The starting design is a 126-residue nanobody that adopts no reliable position on its target, a SmpA/OmlA family protein from Pseudomonadota. All structures and binding effects described here, however plausible, are computed rather than measured.

Target sequence: MRIEPFFAAVLLSACGAAENLQQATTMDMIERQVRMPKEALALTRYSRFYTAAKSGEVIGTYVASAHNDLPVGQRRWVKDIYHLPAIDDGGCFIVNVIFDPKTNRVTQAFCNGVA

Starting nanobody sequence: QVQLVESGGGSVQAGGSLRLSCAASGNLSRVRSMGWFRQAPGKEREGVAALRLKSGSTYYADSVKGRFTVSLDNAKNTVYLQMNSLKPEDTALYYCAASFFTNKEVLLQKQFIYYWGQGTQVTVSA

In silico complex, binder last:
């Protein structure tokens, strides 16, 4: 897929589609690798949110309920870290995942802390 | 944006004490923890101490347990690092850090830190 200014103007969806495809590929890689924490539910029991941090790593935040109009079992790439679920504590109701795109590895998967 | 401003660094002889301060300002609504990292020349930046803002729970690297204390002044949005019984190996540039995460195992890992201060130098002479 090539991206050109003409495509960007008329085909923002094509540029956005290429980015969405890369995002989907990244999320697929994460979900194929991730080992959910021992106390967590299966991956599919979470609504799953992803973004790239400004350091370049991809952060996943999984919520064991529907959240921000995303049903359990569905996933969404959000604009930035401020748009990830902002839930304090909750233990394994919330799972956090860190993915390093330089190595294509999930490097961490861990529950929120408890009060 | 969040801004973190460190102060209190300096030179001290082994066995001495220093207290570092980190004033936080800006949009703190997503910040869940704050802490301190350090970087000695030629080494990777490493976690030293962290504090969860809501609960006040504290966490320390093994190398500083019992000597360093992290604390919070909520009224001033300021986190402190009291460093006692200082050793030459504590010599480093010390960074204030702020994170969106609350899990203790990750609070001292640099990849979870979203905001950094510019650092303040601590030098401990033998």
């Amino acid at each position: 897929m090539r991206i050109e200014p003409f495509f960007a103007a008329v085909l923002l969806s094509a540029c956005g589609a290429a980015e969405n495809l890369q995002q989907a590929t990244t999320m697929d890689m994460i979900e194929r690798q991730v080992r959910m924490p021992k106390e967590a539910l299966a991956l599919t029991r979470y609504s799953r949110f992803y973004t790239a941090a400004k350091s370049g790593e991809v952060i996943g935040t999984y919520v064991a309920s529907a959240h921000n109009d995303l049903p359990v079992g569905q996933r969404r790439w959000v604009k930035d870290i401020y748009h990830l679920p902002a839930i304090d504590d909750g233990g394994c109701f919330i799972v956090n995942v860190i993915f390093d795109p330089k190595t294509n590895r999930v490097t961490q998967a861990f529950c929120n802390g408890v009060a | 944006q969040v801004q973190l401003v460190e102060s209190g660094g300096g030179s001290v002889q082994a066995g001495g004490s220093l207290r570092l301060s980190c004033a936080a300002s800006g949009n703190l609504s997503r910040v869940r923890s704050m802490g301190w990292f350090r970087q000695a020349p030629g080494k990777e930046r490493e976690g030293v101490a962290a504090l969860r803002l809501k609960s006040g729970s504290t966490y320390y690297a093994d190398s500083v347990k019992g000597r360093f204390t992290v604390s919070l002044d909520n009224a001033k949005n300021t986190v402190y690092l009291q460093m006692n019984s200082l050793k030459p190996e504590d010599t480093a540039l010390y960074y204030c850090a702020a994170s969106f995460f609350t899990n203790k195992e990750v609070l001292l890992q640099k990849q979870f830190i979203y905001y950094w201060g510019q650092g303040t130098q601590v030098t401990v002479s033998a």

Numbering runs sequentially along each chain, not by an antibody scheme. Each candidate carries replacements in the working design, the best binder so far, and is compared with it.

## Candidate 1: position 112

Here the replacement of phenylalanine 112 with valine is examined, in the binder's CDR3 loop, where no contacts can yet be assigned. Predicted binding is enhanced, and the replacement is kept. Val112 rests on target Ile98 and Phe110, suggesting that a smaller side chain lets the loop settle against these strands.

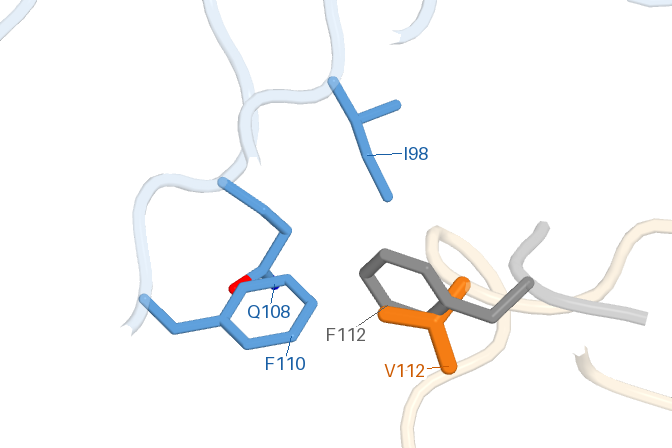
Phenylalanine 112 (gray) to valine (orange), with target Ile98, Gln108 and Phe110 (blue). Throughout, dashed lines are the polar contacts of just the one model drawn; the discussion ignores those that don't recur across predictions.

## Candidate 2: position 111

Glutamine 111 to glutamate alters a CDR3 residue that grazes target Ile98, Thr107 and Gln108. The variant is predicted to perform on par with the working design and is set aside. Glu111 remains marginal, which may explain why its charge is tolerated, although binder Phe101 loses contact with target Ile98.

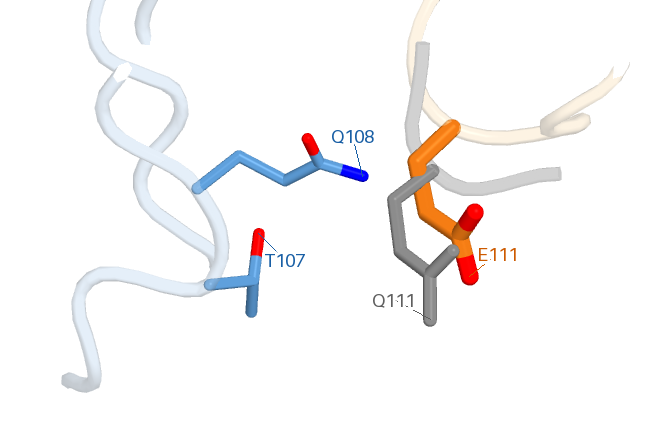
Glutamine 111 to glutamate, with target Thr107 and Gln108.

## Candidate 3: position 106

Binder Val106, in CDR3, lies against target Phe110. For valine 106 to lysine, binding is expected to hold, and valine stays. Lysine preserves the contact, probably through its methylene groups, and adds a hydrogen bond to target Gln108 without evident benefit.

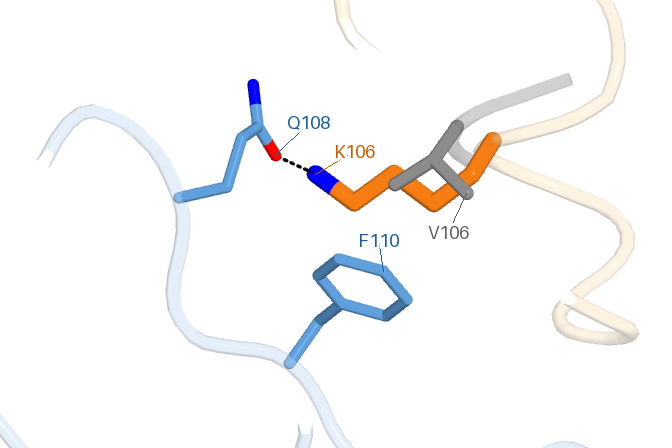
Valine 106 to lysine, with target Gln108 and Phe110.

## Candidate 4: positions 100 and 101

Phenylalanine 100 to asparagine accompanies phenylalanine 101 to asparagine in CDR3. The first ring meets target Ile81, and the second Asn96, Ile98 and Phe110. The upshot is far worse predicted binding, and both replacements are discarded. The nanobody again lacks a dependable placement. Small polar amides presumably cannot replace the hydrophobic packing, though the two effects are not separated here.

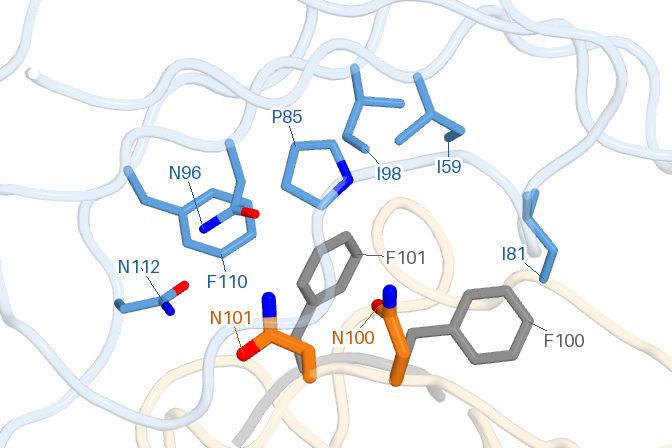
Phenylalanines 100 and 101 to asparagine, with target residues including Ile81, Asn96, Ile98 and Phe110.

## Candidate 5: position 111

Glutamine 111 to asparagine is examined next, shortening the side chain that skims target Ile98, Thr107 and Gln108. Modelled binding is essentially unaffected, so the working design stands. Asn111 lies against target Gln108 and hydrogen bonds to it, perhaps merely replacing bonds to water.

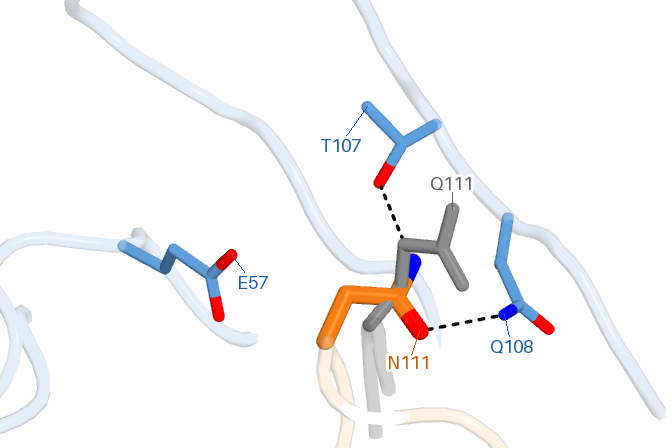
Glutamine 111 to asparagine, with target Glu57, Thr107 and Gln108.

## Candidate 6: positions 111 and 114

Glutamine 111 to glutamate is paired with tyrosine 114 to leucine, also in CDR3. Gln111 has only its glancing contacts, whereas Tyr114 covers target Ala53, Ile59 and Ile81 and hydrogen bonds to the Lys54 backbone. The variant is predicted to outperform the working design and replaces it.

Glu111 now leans on target Gln108, Leu114 only brushes target Ser55 and Ile59, and binder Tyr115 loses a hydrogen bond to target Tyr82. These contacts do not explain the gain. Since glutamate alone is neutral, leucine or the combination is probably responsible.

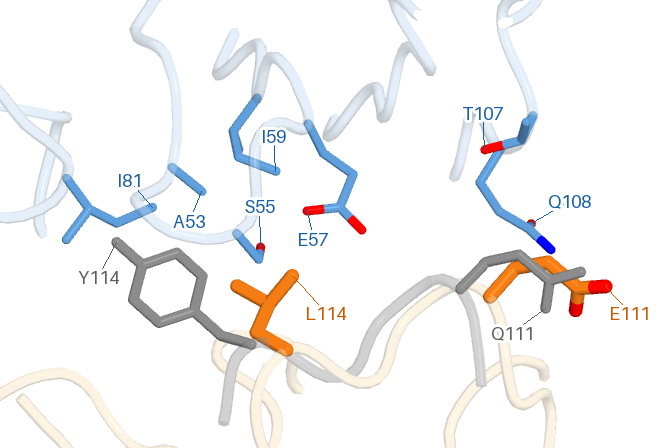
Glutamine 111 to glutamate and tyrosine 114 to leucine, with target residues including Ala53, Ser55, Ile59 and Gln108.

## Candidate 7: position 114

Binder Leu114 scarcely reaches target Ser55 and Ile59. For leucine 114 to phenylalanine, binding is expected to rise, and the replacement is adopted. The ring contacts target Ala53, Glu57, Ile59 and Ile98. Meanwhile, binder Arg52 loses its salt bridge to target Asp89, Gln109 its hydrogen bond to target Gln108, and Val112 its contact with target Ile98. Phenylalanine plausibly fills this largely nonpolar patch better than leucine, without a hydroxyl that may make tyrosine sit less favorably.

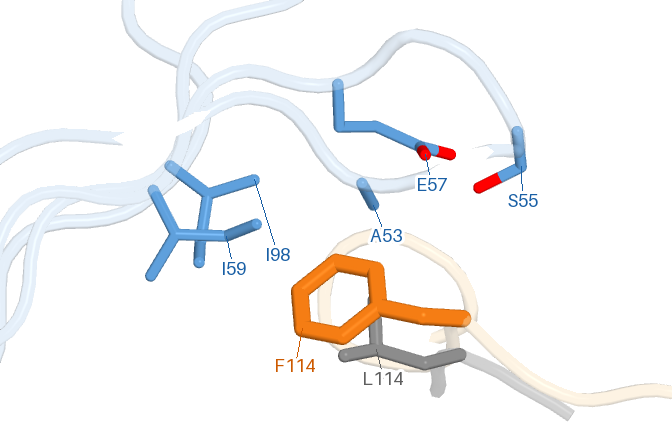
Leucine 114 to phenylalanine, with target Ala53, Ser55, Glu57, Ile59 and Ile98.

## Candidate 8: position 112

Valine 112 to threonine introduces a hydroxyl where the binder meets target Gln108 and Phe110. In short, predicted binding is about the same, and valine remains. Thr112 touches both residues and target Ile98, while binder Gln109 regains its hydrogen bond. The similar branched shapes probably make the two side chains interchangeable.

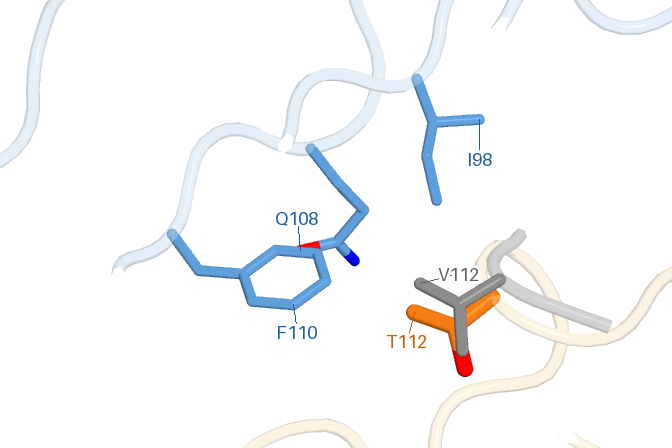
Valine 112 to threonine, with target Ile98, Gln108 and Phe110.

## Candidate 9: positions 33 and 112

Here serine 33 to alanine is examined together with valine 112 to threonine. Ser33, in CDR1, has no persistent target contact, while Val112 meets target Gln108 and Phe110. Computed binding is enhanced, and both replacements are carried forward.

Thr112 and binder Gln109 behave as in the preceding candidate, and binder Arg52 recovers its salt bridge to target Asp89. Because threonine alone is neutral, alanine appears to make the difference in this setting. It too has no lasting contact, so it may act through loop conformation.

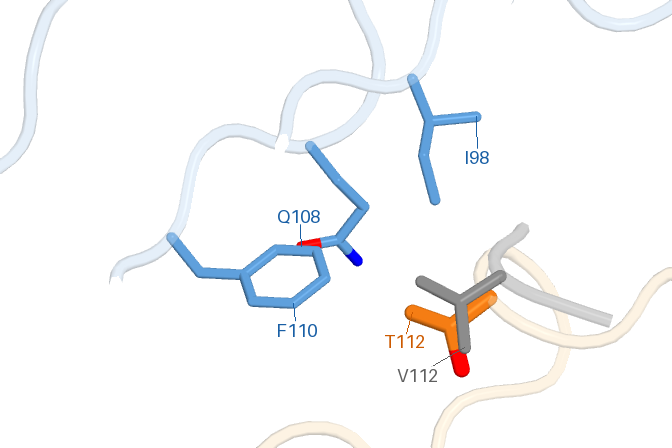
Valine 112 to threonine, with target Ile98, Gln108 and Phe110.

## Candidate 10: position 101

Phenylalanine 101 to lysine exchanges the ring lying on target Asn96, Ile98 and Phe110 for a flexible, charged chain. The variant is predicted to perform far worse than the working design and is rejected. Lys101 hydrogen bonds to Asn96 and still meets Phe110, but leaves Ile98, and binder Arg52, Thr112 and Phe114 also lose contacts. Together with the asparagine pair, this suggests a need for hydrophobic bulk here.

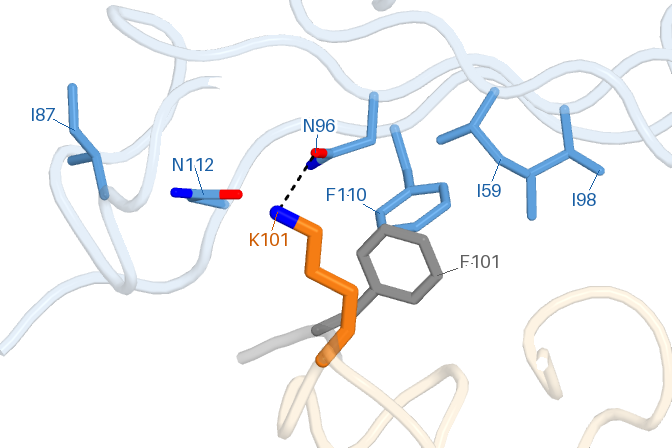
Phenylalanine 101 to lysine, with target residues including Asn96, Ile98 and Phe110.

## Candidate 11: position 115

Binder Tyr115, in CDR3, lightly touches target Ile81 and Tyr82. For tyrosine 115 to histidine, binding is expected to fall sharply, so tyrosine stays. His115 holds no stable contact, and binder Phe114 leaves target Ala53, although binder Asn103 reaches target Asn112. The smaller, more polar ring may support the loop less well.

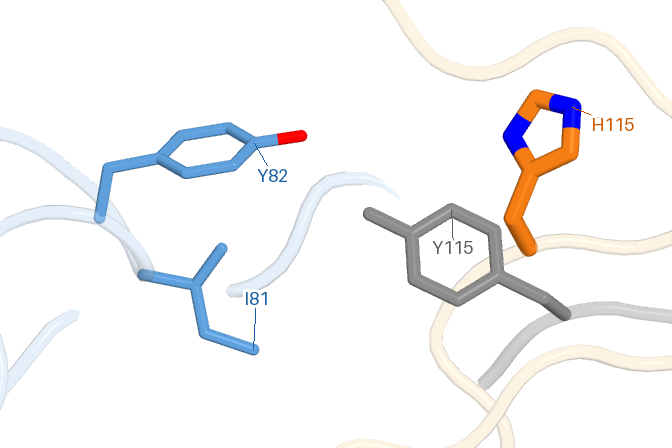
Tyrosine 115 to histidine, with target Ile81 and Tyr82.

## Candidate 12: position 109

Glutamine 109 to lysine alters a CDR3 residue that hydrogen bonds to target Gln108. The result is better predicted binding, and lysine joins the working design. Lys109 merely grazes Gln108. Binder Thr102 gains a hydrogen bond to the backbone of target Asp88, while binder Arg52 loses its salt bridge. A shift of the loop seems a likelier cause than any direct lysine contact.

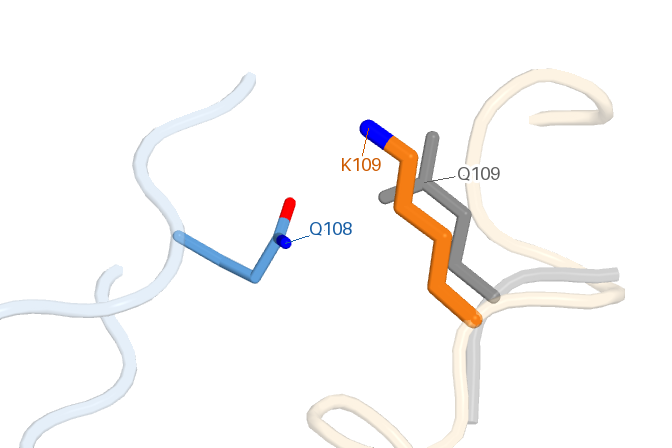
Glutamine 109 to lysine, with target Gln108.

## Candidate 13: position 30

Arginine 30 to leucine is examined in CDR1, where arginine hydrogen bonds to the backbone of target Ile81, Leu84 and Pro85 and lies against Tyr82 and Ala86. Predicted binding is greatly diminished, and arginine is retained. Leu30 keeps only the Tyr82 contact, and binder Thr112 and Phe114 lose some packing. Leucine's side chain cannot donate hydrogen bonds, so the replacement probably removes an anchor.

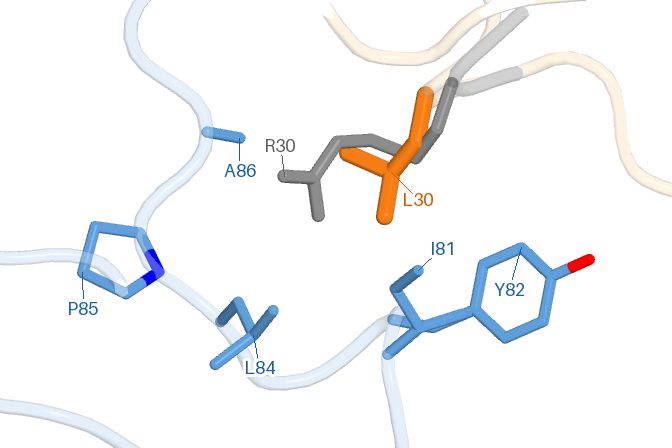
Arginine 30 to leucine, with target Ile81, Tyr82, Leu84, Pro85 and Ala86.

## Candidate 14: positions 106 and 112

Valine 106 to threonine is combined with threonine 112 to phenylalanine. Both original residues touch target Phe110, and Thr112 also meets target Ile98 and Gln108. The variant is predicted to perform worse than the working design and is dropped.

Both positions keep their partners, but binder Thr102 loses its hydrogen bond, Glu111 leaves target Thr107, and Phe114 leaves target Ile81. Crowding at 112 would agree with the first candidate, although added polarity at 106 may contribute.

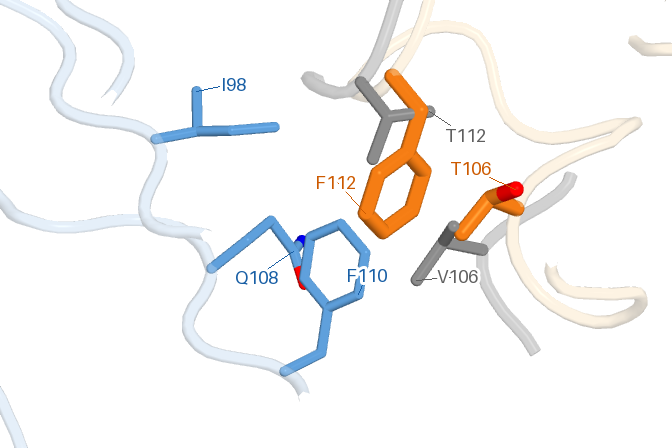
Valine 106 to threonine and threonine 112 to phenylalanine, with target Ile98, Gln108 and Phe110.

## Candidate 15: position 115

For tyrosine 115 to phenylalanine, which removes the hydroxyl from a ring skirting target Ile81 and Tyr82, binding is expected to hold. The working design is unchanged. Phe115 makes the same faint contacts, implying that the ring matters more than its hydroxyl.

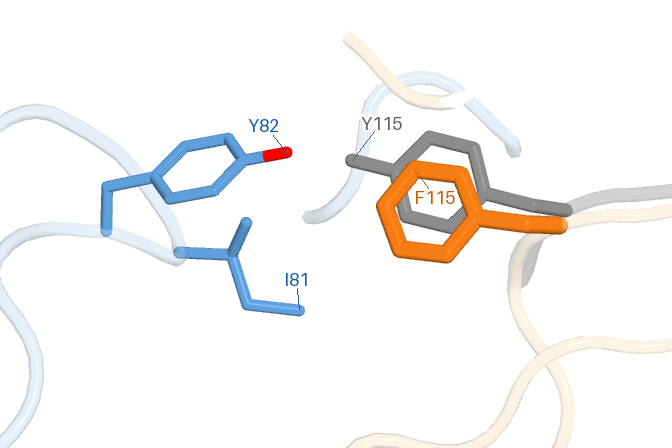
Tyrosine 115 to phenylalanine, with target Ile81 and Tyr82.

## Candidate 16: position 100

Phenylalanine 100 to isoleucine reduces the side chain resting on the target's helical Ile81 and Tyr82. Put simply, the variant binds better in the prediction, and it becomes the working design. Ile100 keeps the Ile81 contact, and binder Arg30 now also presses against that residue as binder Phe114 withdraws from it. A more compact hydrophobic group may give the arginine room to settle.

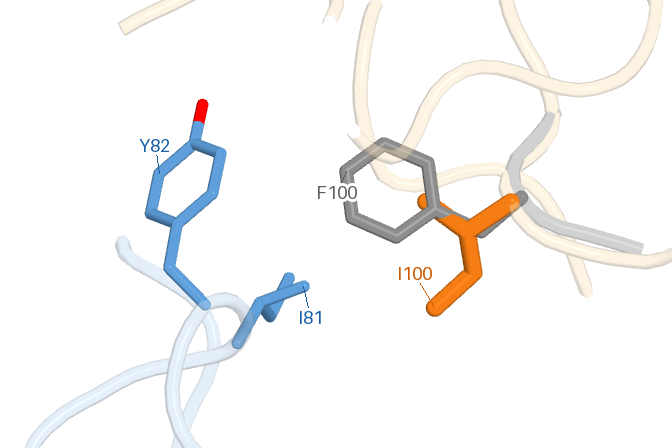
Phenylalanine 100 to isoleucine, with target Ile81 and Tyr82.

## Candidate 17: position 115

Here tyrosine 115 to arginine is examined, where the ring just reaches target Ile81 and Tyr82. Modelled binding is diminished, and tyrosine is kept. Arg115 brushes target Ser55, to which the backbone of binder Ile113 now hydrogen bonds. Binder Ile100 moves from target Ile81 to Ile59, and binder Phe114 regains Ile81, while binder Thr102 and Thr112 lose packing. As with histidine, losing the six-membered ring appears to rearrange the loop.

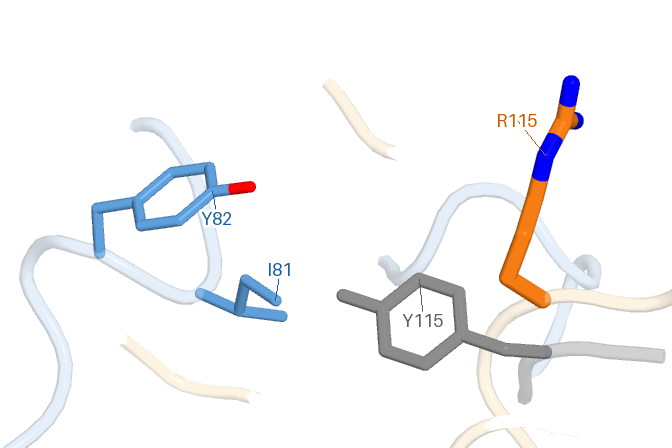
Tyrosine 115 to arginine, with target Ile81 and Tyr82.

## The final design and the target's preferences

Candidate 16 is the best design overall, with a confidently modelled interface and far better predicted binding than the start. It carries Ala33, Ile100, Lys109, Glu111, Thr112 and Phe114.

Final sequence: QVQLVESGGGSVQAGGSLRLSCAASGNLSRVRAMGWFRQAPGKEREGVAALRLKSGSTYYADSVKGRFTVSLDNAKNTVYLQMNSLKPEDTALYYCAASIFTNKEVLLKKETIFYWGQGTQVTVSA

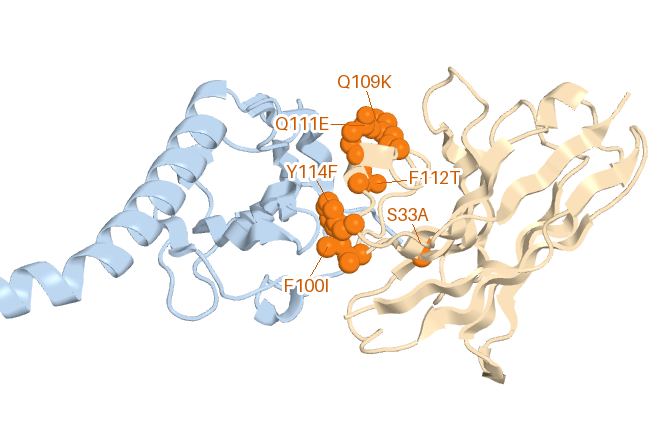
The final complex, with the target pale blue, the binder pale orange and side chains that differ from the start as orange spheres.

The predictions favor a largely hydrophobic CDR3 face laid across the target's strands. Binder Phe101, Val106 and a small branched residue at 112, valine or threonine, gather around target Ile98 and Phe110. At binder position 114, phenylalanine suits the patch around target Ala53 and Ile59, and at 100, isoleucine suits target Ile81. Polar contacts border this face: binder Arg30 hydrogen bonds to the backbone of target Ile81 and Leu84, while binder Arg32 forms a salt bridge with target Asp88 and binder Thr102 bonds to its backbone.

Elsewhere in the binder, the predictions favor alanine at 33, lysine at 109 and tyrosine or phenylalanine at 115, probably for indirect reasons, while extra hydrogen bonds to target Gln108 from 106 or 111 offer little. They argue against polar replacements at 101, leucine in place of Arg30, histidine or arginine at 115, and a bulky ring at 112.